The surface this nanobody covers on the UPF0346 protein ASO14_1833, from Bacilli, is mostly a helix near the end of the target sequence, where hydrophobic side chains lie among charged ones. All structures and binding outcomes here are computational estimates, and none has been measured.

Target sequence: MRHSFYQFALTYRGGGKNDVFARFAEAMFLDHTFPKQSEDFDELSRYIEEAADPDMTAITFDDFWVLYVEREK

Starting nanobody: QVQLVESGGGLVQAGGSLRLSCVVSGSDLSKLAIGWYRQAPGKQRELVAAILLSGSTYYVDSVKGRFTISKDNAKKTVYLQMNSLKPEDTADYFCNLLSRSRDEPKVWGQGTQVTVSS

Computed backbone of the complex, before any changes:
Amino acid sequence: MRHSFYQFALTYRGGGKNDVFARFAEAMFLDHTFPKQSEDFDELSRYIEEAADPDMTAITFDDFWVLYVEREK
Amino acid sequence: QVQLVESGGGLVQAGGSLRLSCVVSGSDLSKLAIGWYRQAPGKQRELVAAILLSGSTYYVDSVKGRFTISKDNAKKTVYLQMNSLKPEDTADYFCNLLSRSRDEPKVWGQGTQVTVSS
């Protein structure tokens, strides 16, 4: 069964302070307006760029999305 | 059209080390995300390590601290350094591109066999 990107990324919460994926996941969790049901890379990428959060970055999102696709087939 | 060729496998005793090589041609390695996968007999192929677009790395829990992925853009090569090998690491090892799309089928090479004896 395939999880959403939001659900997949939440599994990285609680990681180390130097783990960019953990930092992304925490920032995402704290963002009450995050599009939790979106499966559209371009929509999420634009949202993240507009949010301009120091931890929820487009660079990390690009990496995270690739991992999501590979692991949640 | 990107081509990836694996090498460096072999037979090694438990506790030993091997370095696998993945030579990448047909594209600029600095713009690619590359993963090492393994497949044991009767099992599905699994991603074990990746070097991502930003240069960040990923490792499956079972190899963390033992395997290191790296790349050399000048040699167009991605390496998997495997230390403290265990019999459970016995598998065919493959490299391939990581993709943003689930609908893009992967094309696999011959792979390189790693056999870890106790």
């Amino acid at each position: 069964m395939r999880h959403s990107f939001y659900q997949f990324a939440l599994t990285y919460r609680g990681g180390g302070k130097n783990d960019v994926f953990a930092r992304f996941a925490e920032a995402m969790f704290l963002d009450h307006t995050f599009p939790k049901q979106s499966e559209d890379f371009d929509e999420l990428s634009r949202y993240i760029e507009e949010a301009a959060d120091p931890d929820m970055t487009a660079i990390t999102f690009d990496d995270f999305w690739v991992l999501y696709v590979e692991r949640e087939k | 059209q990107v081509q990836l060729v694996e090498s460096g496998g072999g037979l090694v005793q438990a506790g030993g080390s091997l370095r696998l090589s993945c030579v990448v041609s047909g594209s600029d390695l600095s713009k690619l995300a590359i993963g090492w996968y393994r497949q044991a007999p009767g099992k599905q192929r699994e991603l074990v390590a990746a070097i991502l677009l930003s240069g960040s790395t990923y490792y499956v829990d079972s190899v963390k601290g033992r395997f290191t992925i790296s790349k050399d853009n000048a040699k167009k090569t991605v390496y998997l350094q495997m230390n403290s090998l265990k019999p459970e690491d016995t598998a065919d090892y493959f490299c391939n591109l990581l993709s943003r799309s689930r609908d893009e089928p992967k094309v696999w090479g011959q792979g390189t066999q790693v056999t870890v004896s106790s």

Residues are numbered sequentially along each chain, not by an antibody scheme. In the nanobody's CDR2 loop, L52 and Y58 lie against target L67 and its neighbours, while L53 and S54 hydrogen-bond to target D63. In CDR3, L98 rests on target V66 and E70, R100 reaches target F41, D62 and W65, and R102 meets target R2, Y68, V69 and E72. Framework Y37 and CDR3's K106 both bond to target E70. Each trial modifies the working design, meaning the best one so far. Substitutions always refer to the nanobody.

Trial 1 combines L52S in CDR2 with L97V/R100M in CDR3, and predicted affinity is far lower. No reliable bound arrangement emerges. Serine is too small and polar to replace leucine against target F21 and L67, and methionine cannot keep the salt bridge to target D62. L97 hardly meets the target. Either loss could matter, but the trial cannot separate them, and the starting design stays.

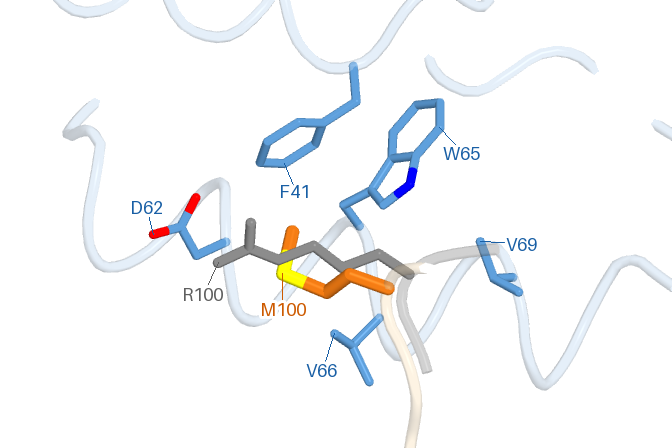
R100M, overlaid on the earlier pose near target F41, D62 and W65, with the old side chain gray, the new one orange and target residues blue. The close-ups each come from a single predicted structure, whose polar contacts are dashed; the discussion ignores those that don't recur across predictions.

Trial 2, Y58K in CDR2, is predicted to boost binding and becomes the working design. The tyrosine lay against target L67 and R71, whereas the lysine leans on target F21. Elsewhere, nanobody L53 settles against target D62 and V66, and R102 exchanges its contacts with target R2 and E72 for a salt bridge to E39. The lysine forms no salt bridge itself, so the benefit may come from these wider adjustments.

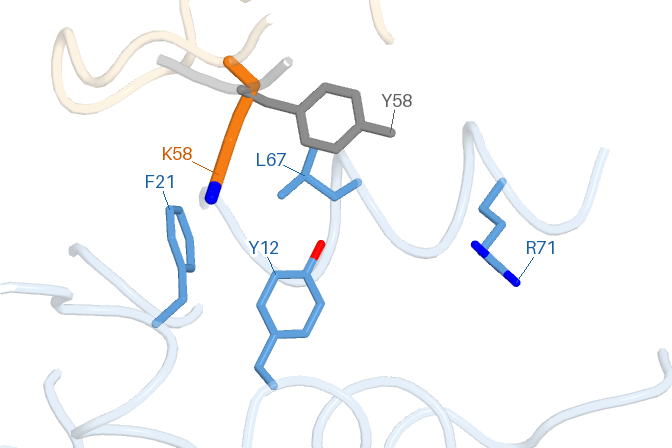
Y58K beside target Y12, F21, L67 and R71.

Trial 3 makes S99M/R102F in CDR3. The pair is predicted to stabilize the complex and is carried forward. Serine 99 only grazed the target, while methionine reaches target K73. Position 102 gives up its salt bridge to target E39 and hydrogen bond to Y68, but the new ring nestles among target R2, W65, Y68, V69 and E72, and its backbone bonds to K73. An uncharged ring plausibly suits this largely aromatic and aliphatic patch, though the two substitutions share the credit.

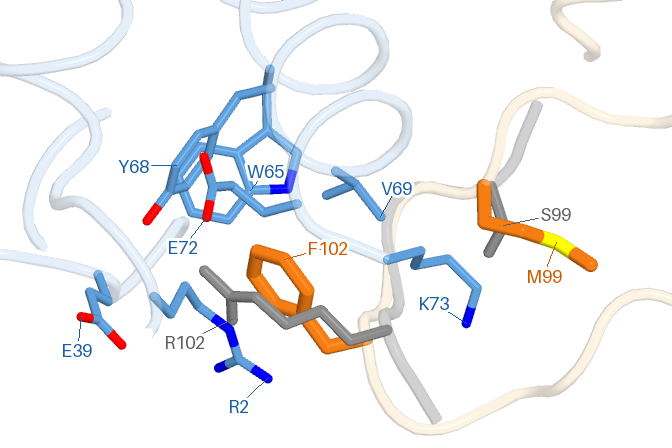
R102F and S99M with target R2, W65, Y68, V69 and K73.

In trial 4, L52F is predicted to diminish binding sharply, so it is dropped. Phenylalanine keeps leucine's contacts with target F21, D63 and L67 and adds V66. Nanobody K58 gains a salt bridge to target D19 and R100 touches target F41, while M99 leaves target K73. These contacts do not explain so large a setback.

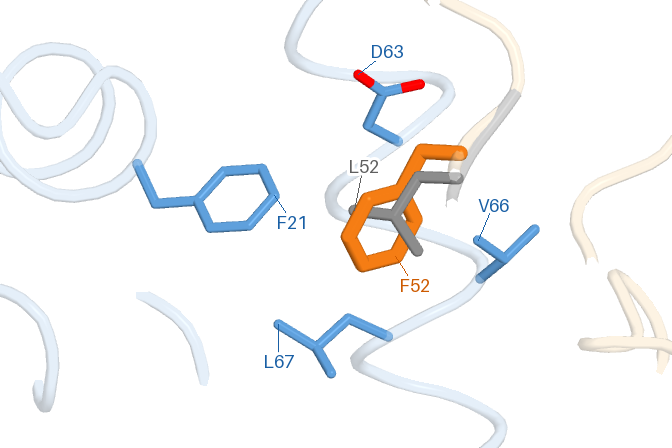
L52F among target F21, D63, V66 and L67.

Trial 5 tests L98I in CDR3. The predicted effect is strongly negative, and leucine stays. Both isomers touch target V66 and E70, so the contacts offer no explanation. Isoleucine branches closer to the backbone, which may fit this spot poorly.

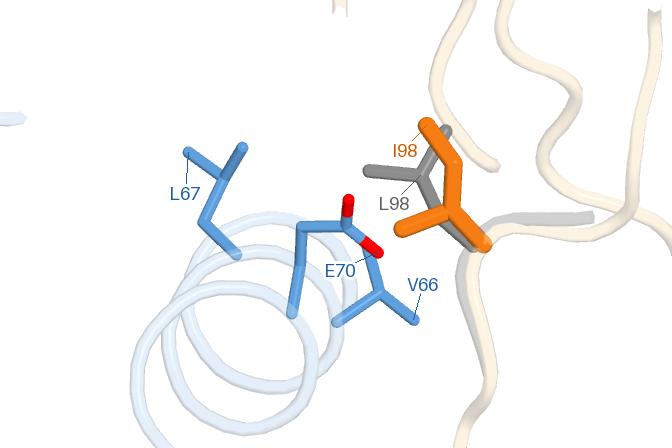
L98I against target V66, L67 and E70.

With L53R/S101G in trial 6, predicted affinity is lower, and neither substitution is kept. Arginine makes a salt bridge to target D62 but forfeits leucine's packing on D62 and V66. Position 101 remains marginal, while nanobody M99 and F102 lose their links to target K73. The new charge pair, together with added packing by nanobody K58 and R100, apparently fails to repay these losses.

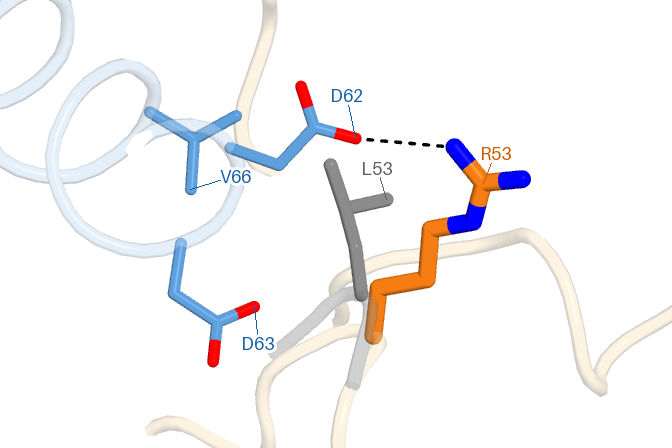
L53R near target D62, D63 and V66.

Trial 7, L53H/S54H/F102Y, is predicted to destabilize the complex severely and is set aside. The variant cannot be placed on the target with confidence. Two histidines may crowd the CDR2 segment that bonds to target D63, and tyrosine brings a hydroxyl into the patch around target Y68 and V69. Which matters most is unresolved.

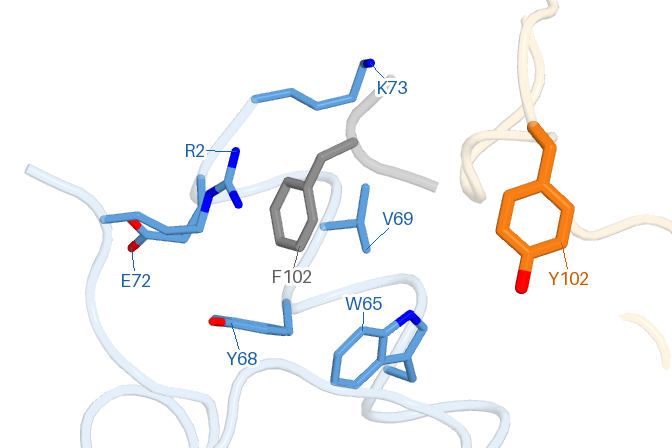
F102Y, overlaid on the earlier pose near target W65, Y68 and V69.

Trial 8 introduces S54P/R100F. Predicted affinity is much lower, leaving the working design unchanged, and the binding geometry is uncertain. Serine 54 bonded to target D63 through both side chain and backbone, and proline has neither a hydroxyl nor a backbone NH to offer. R100 bonded to target W65 through its backbone, which phenylalanine could in principle still do, so its role is less clear.

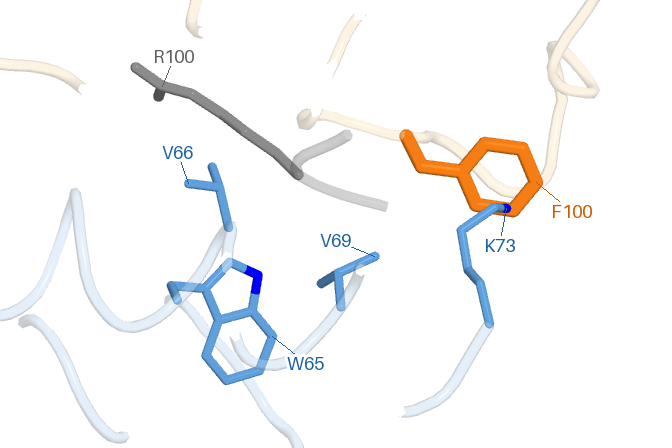
R100F, overlaid on the earlier pose near target W65, V66 and V69.

In trial 9, L52D alone has a large negative predicted effect and is discarded. No dependable model of the complex results. In leucine's place, a carboxylate would face hydrophobic target F21 and L67 and the like-charged D63, a likely mismatch on both counts.

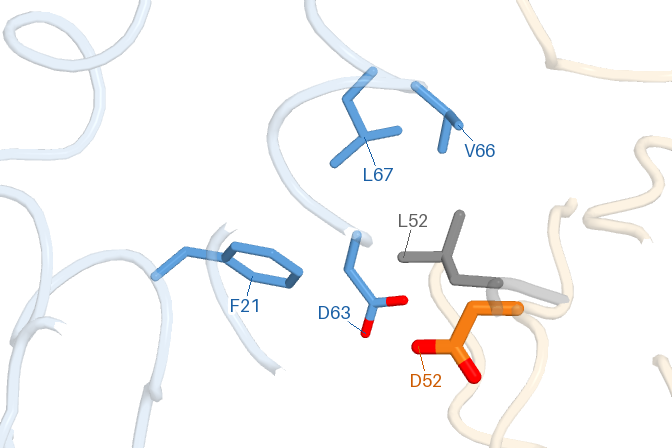
L52D, overlaid on the earlier pose near target F21, D63 and L67.

Trial 10, L52V/F102Y/D103N, is predicted to diminish binding greatly and is not retained. How it would dock is unclear. Valine may be too short to span target F21 and L67, tyrosine again alters the well-surrounded ring at 102, and D103 only brushed target K73. None can be blamed individually.

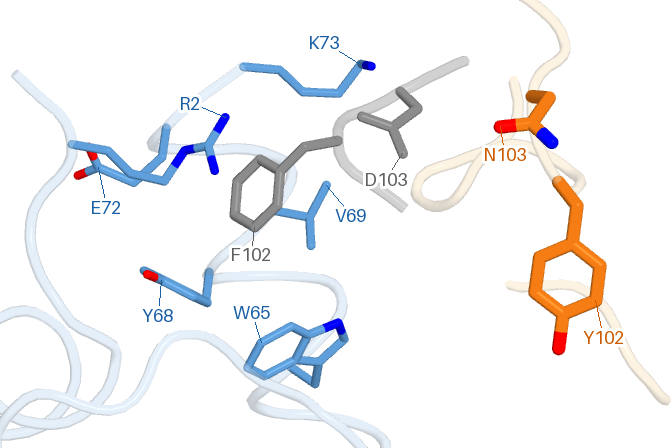
F102Y and D103N, overlaid on the earlier pose near target Y68, E72 and K73.

For trial 11, L52Y/K58T/R100Y, predicted affinity is far lower, so the working design stands. No trustworthy placement is found. Both CDR2 residues that touched target F21 change, one gaining a polar ring and the other shortening, while a second ring arrives near target W65. Their effects cannot be disentangled.

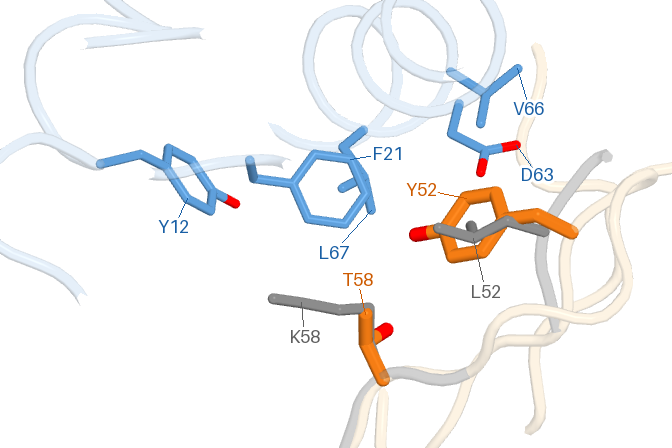
L52Y and K58T, overlaid on the earlier pose near target Y12, F21 and L67.

Trial 12 makes L53S/R100A/S101R, which is predicted to destabilize the complex heavily and goes no further. The bound position is again undetermined. Serine removes the hydrophobic bulk that met target V66, alanine truncates the residue beside target W65, and the new arginine would sit near positively charged target K73. Any of these could contribute.

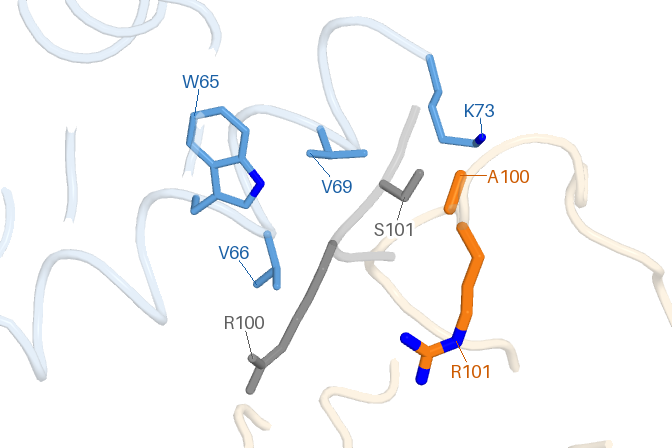
R100A and S101R, overlaid on the earlier pose near target W65, V69 and K73.

Trial 13 changes CDR3 with M99N/S101D/F102L. The predicted effect is negative, and the set is dropped. Asparagine only skims target K73, where methionine packed. Leucine still meets target R2, W65, Y68 and V69 but loses E72 and the backbone bond to K73. Nanobody D101 picks up a backbone bond to K73, and R100 gains packing on target F41 and W65, yet these seem not to offset the reduced contact at 99 and 102.

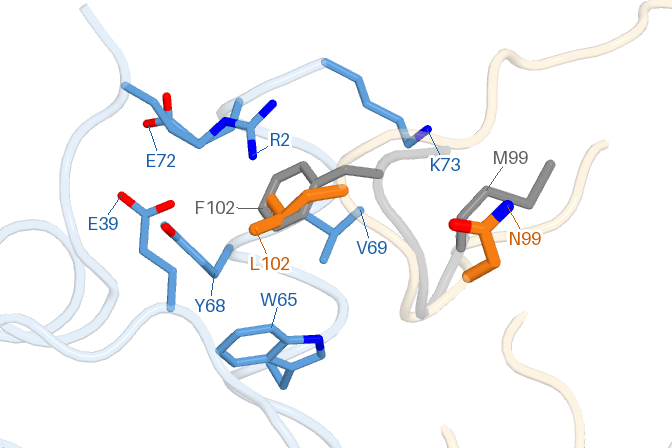
F102L and M99N with target W65, Y68, V69, E72 and K73.

Trial 14, L52F/K58W/M99V, is predicted to boost binding and becomes the working design. Tryptophan covers target F21, L67 and R71 and hydrogen-bonds to target Y12, where lysine touched only F21. Phenylalanine 52 again adds target V66. Valine 99 trades packing on target K73 for a backbone bond to E70, and nanobody F102 now rests on K73. Nanobody L53 loses contact with target D62 and D63, and Y37 packs less closely on target E70. Since L52F alone fared badly, its value evidently depends on its companions. The two rings may work together over F21 and L67, although no variant isolates that pairing.

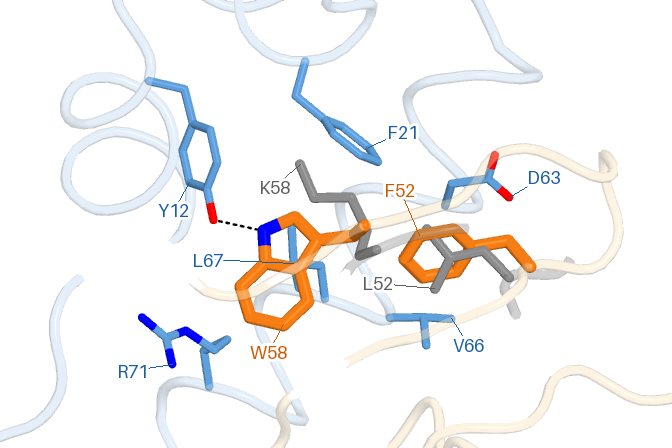
L52F and K58W against target Y12, F21, L67 and R71.

Trial 15 adds one hydroxyl with F52Y. Predicted affinity is much lower, and phenylalanine stays. The variant has no convincing docked arrangement. The original ring is hemmed in by target F21, D63, V66 and L67, which may leave the hydroxyl without room or a suitable partner.

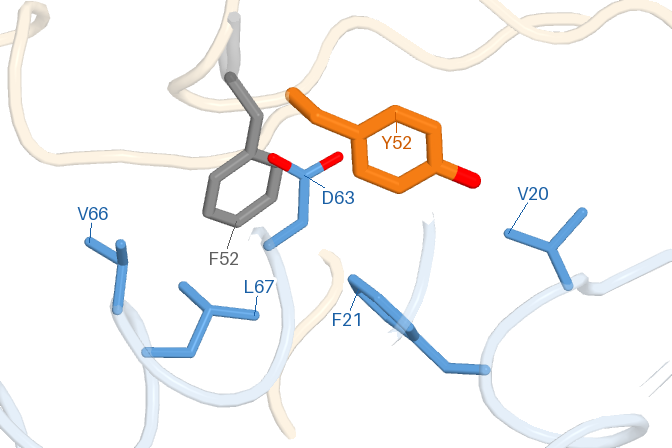
F52Y beside target V20, F21, D63, V66 and L67.

Trial 16, F52K, is predicted to destabilize the complex markedly and is rejected. Its placement too is unreliable. Lysine might pair with target D63, but it would replace the ring against F21, V66 and L67 with a charge that is probably costly to bury.

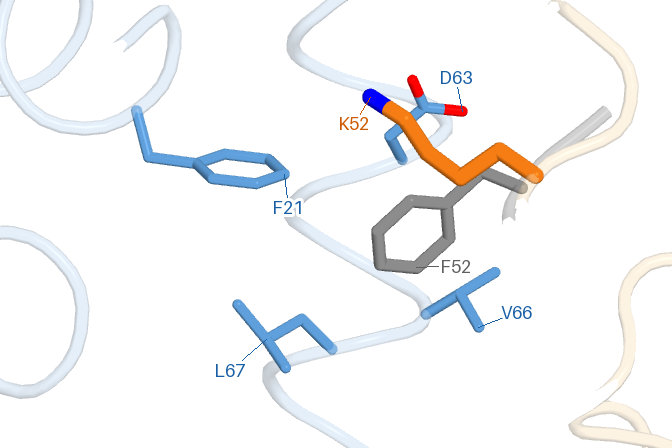
F52K, overlaid on the earlier pose near target F21, D63, V66 and L67.

The best design overall comes from trial 14 and differs from the start by L52F/Y58W/S99V/R102F. Its interface is modelled with confidence, and its predicted affinity is far higher than the starting nanobody's.

Final nanobody: QVQLVESGGGLVQAGGSLRLSCVVSGSDLSKLAIGWYRQAPGKQRELVAAIFLSGSTWYVDSVKGRFTISKDNAKKTVYLQMNSLKPEDTADYFCNLLVRSFDEPKVWGQGTQVTVSS

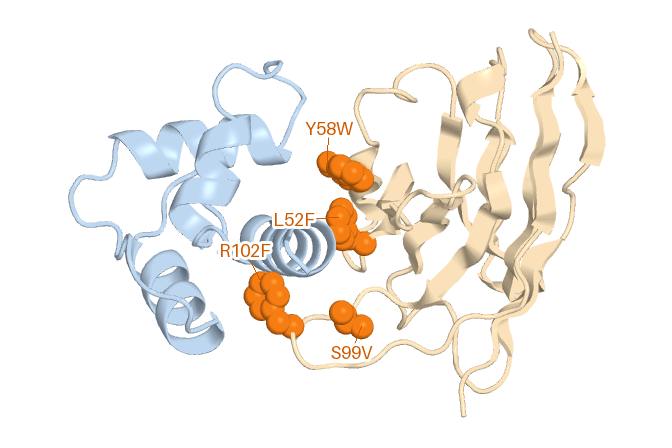
The final complex, with the target pale blue, the nanobody pale orange and side chains that differ from the start as orange spheres.

For this target, the predictions favor hydrophobic cover on two patches. Over target F21 and L67, they favor nanobody W58 with a nonpolar residue at 52, where phenylalanine helps only as part of the set with W58 and V99. Over target Y68 and V69, they favor F102, though it was never tested alone. Between the patches, L98 on target V66 and E70 is preferred even to its isomer.

Polar anchors complete the modelled interface: nanobody S54 to target D63, the R100 backbone to target W65, and Y37, K106 and the V99 backbone to target E70. The predictions argue against charge or a hydroxyl at 52. More tentatively, because these changes came only in combinations, they also disfavor tyrosine or leucine at 102 and replacing L53, S54 or R100.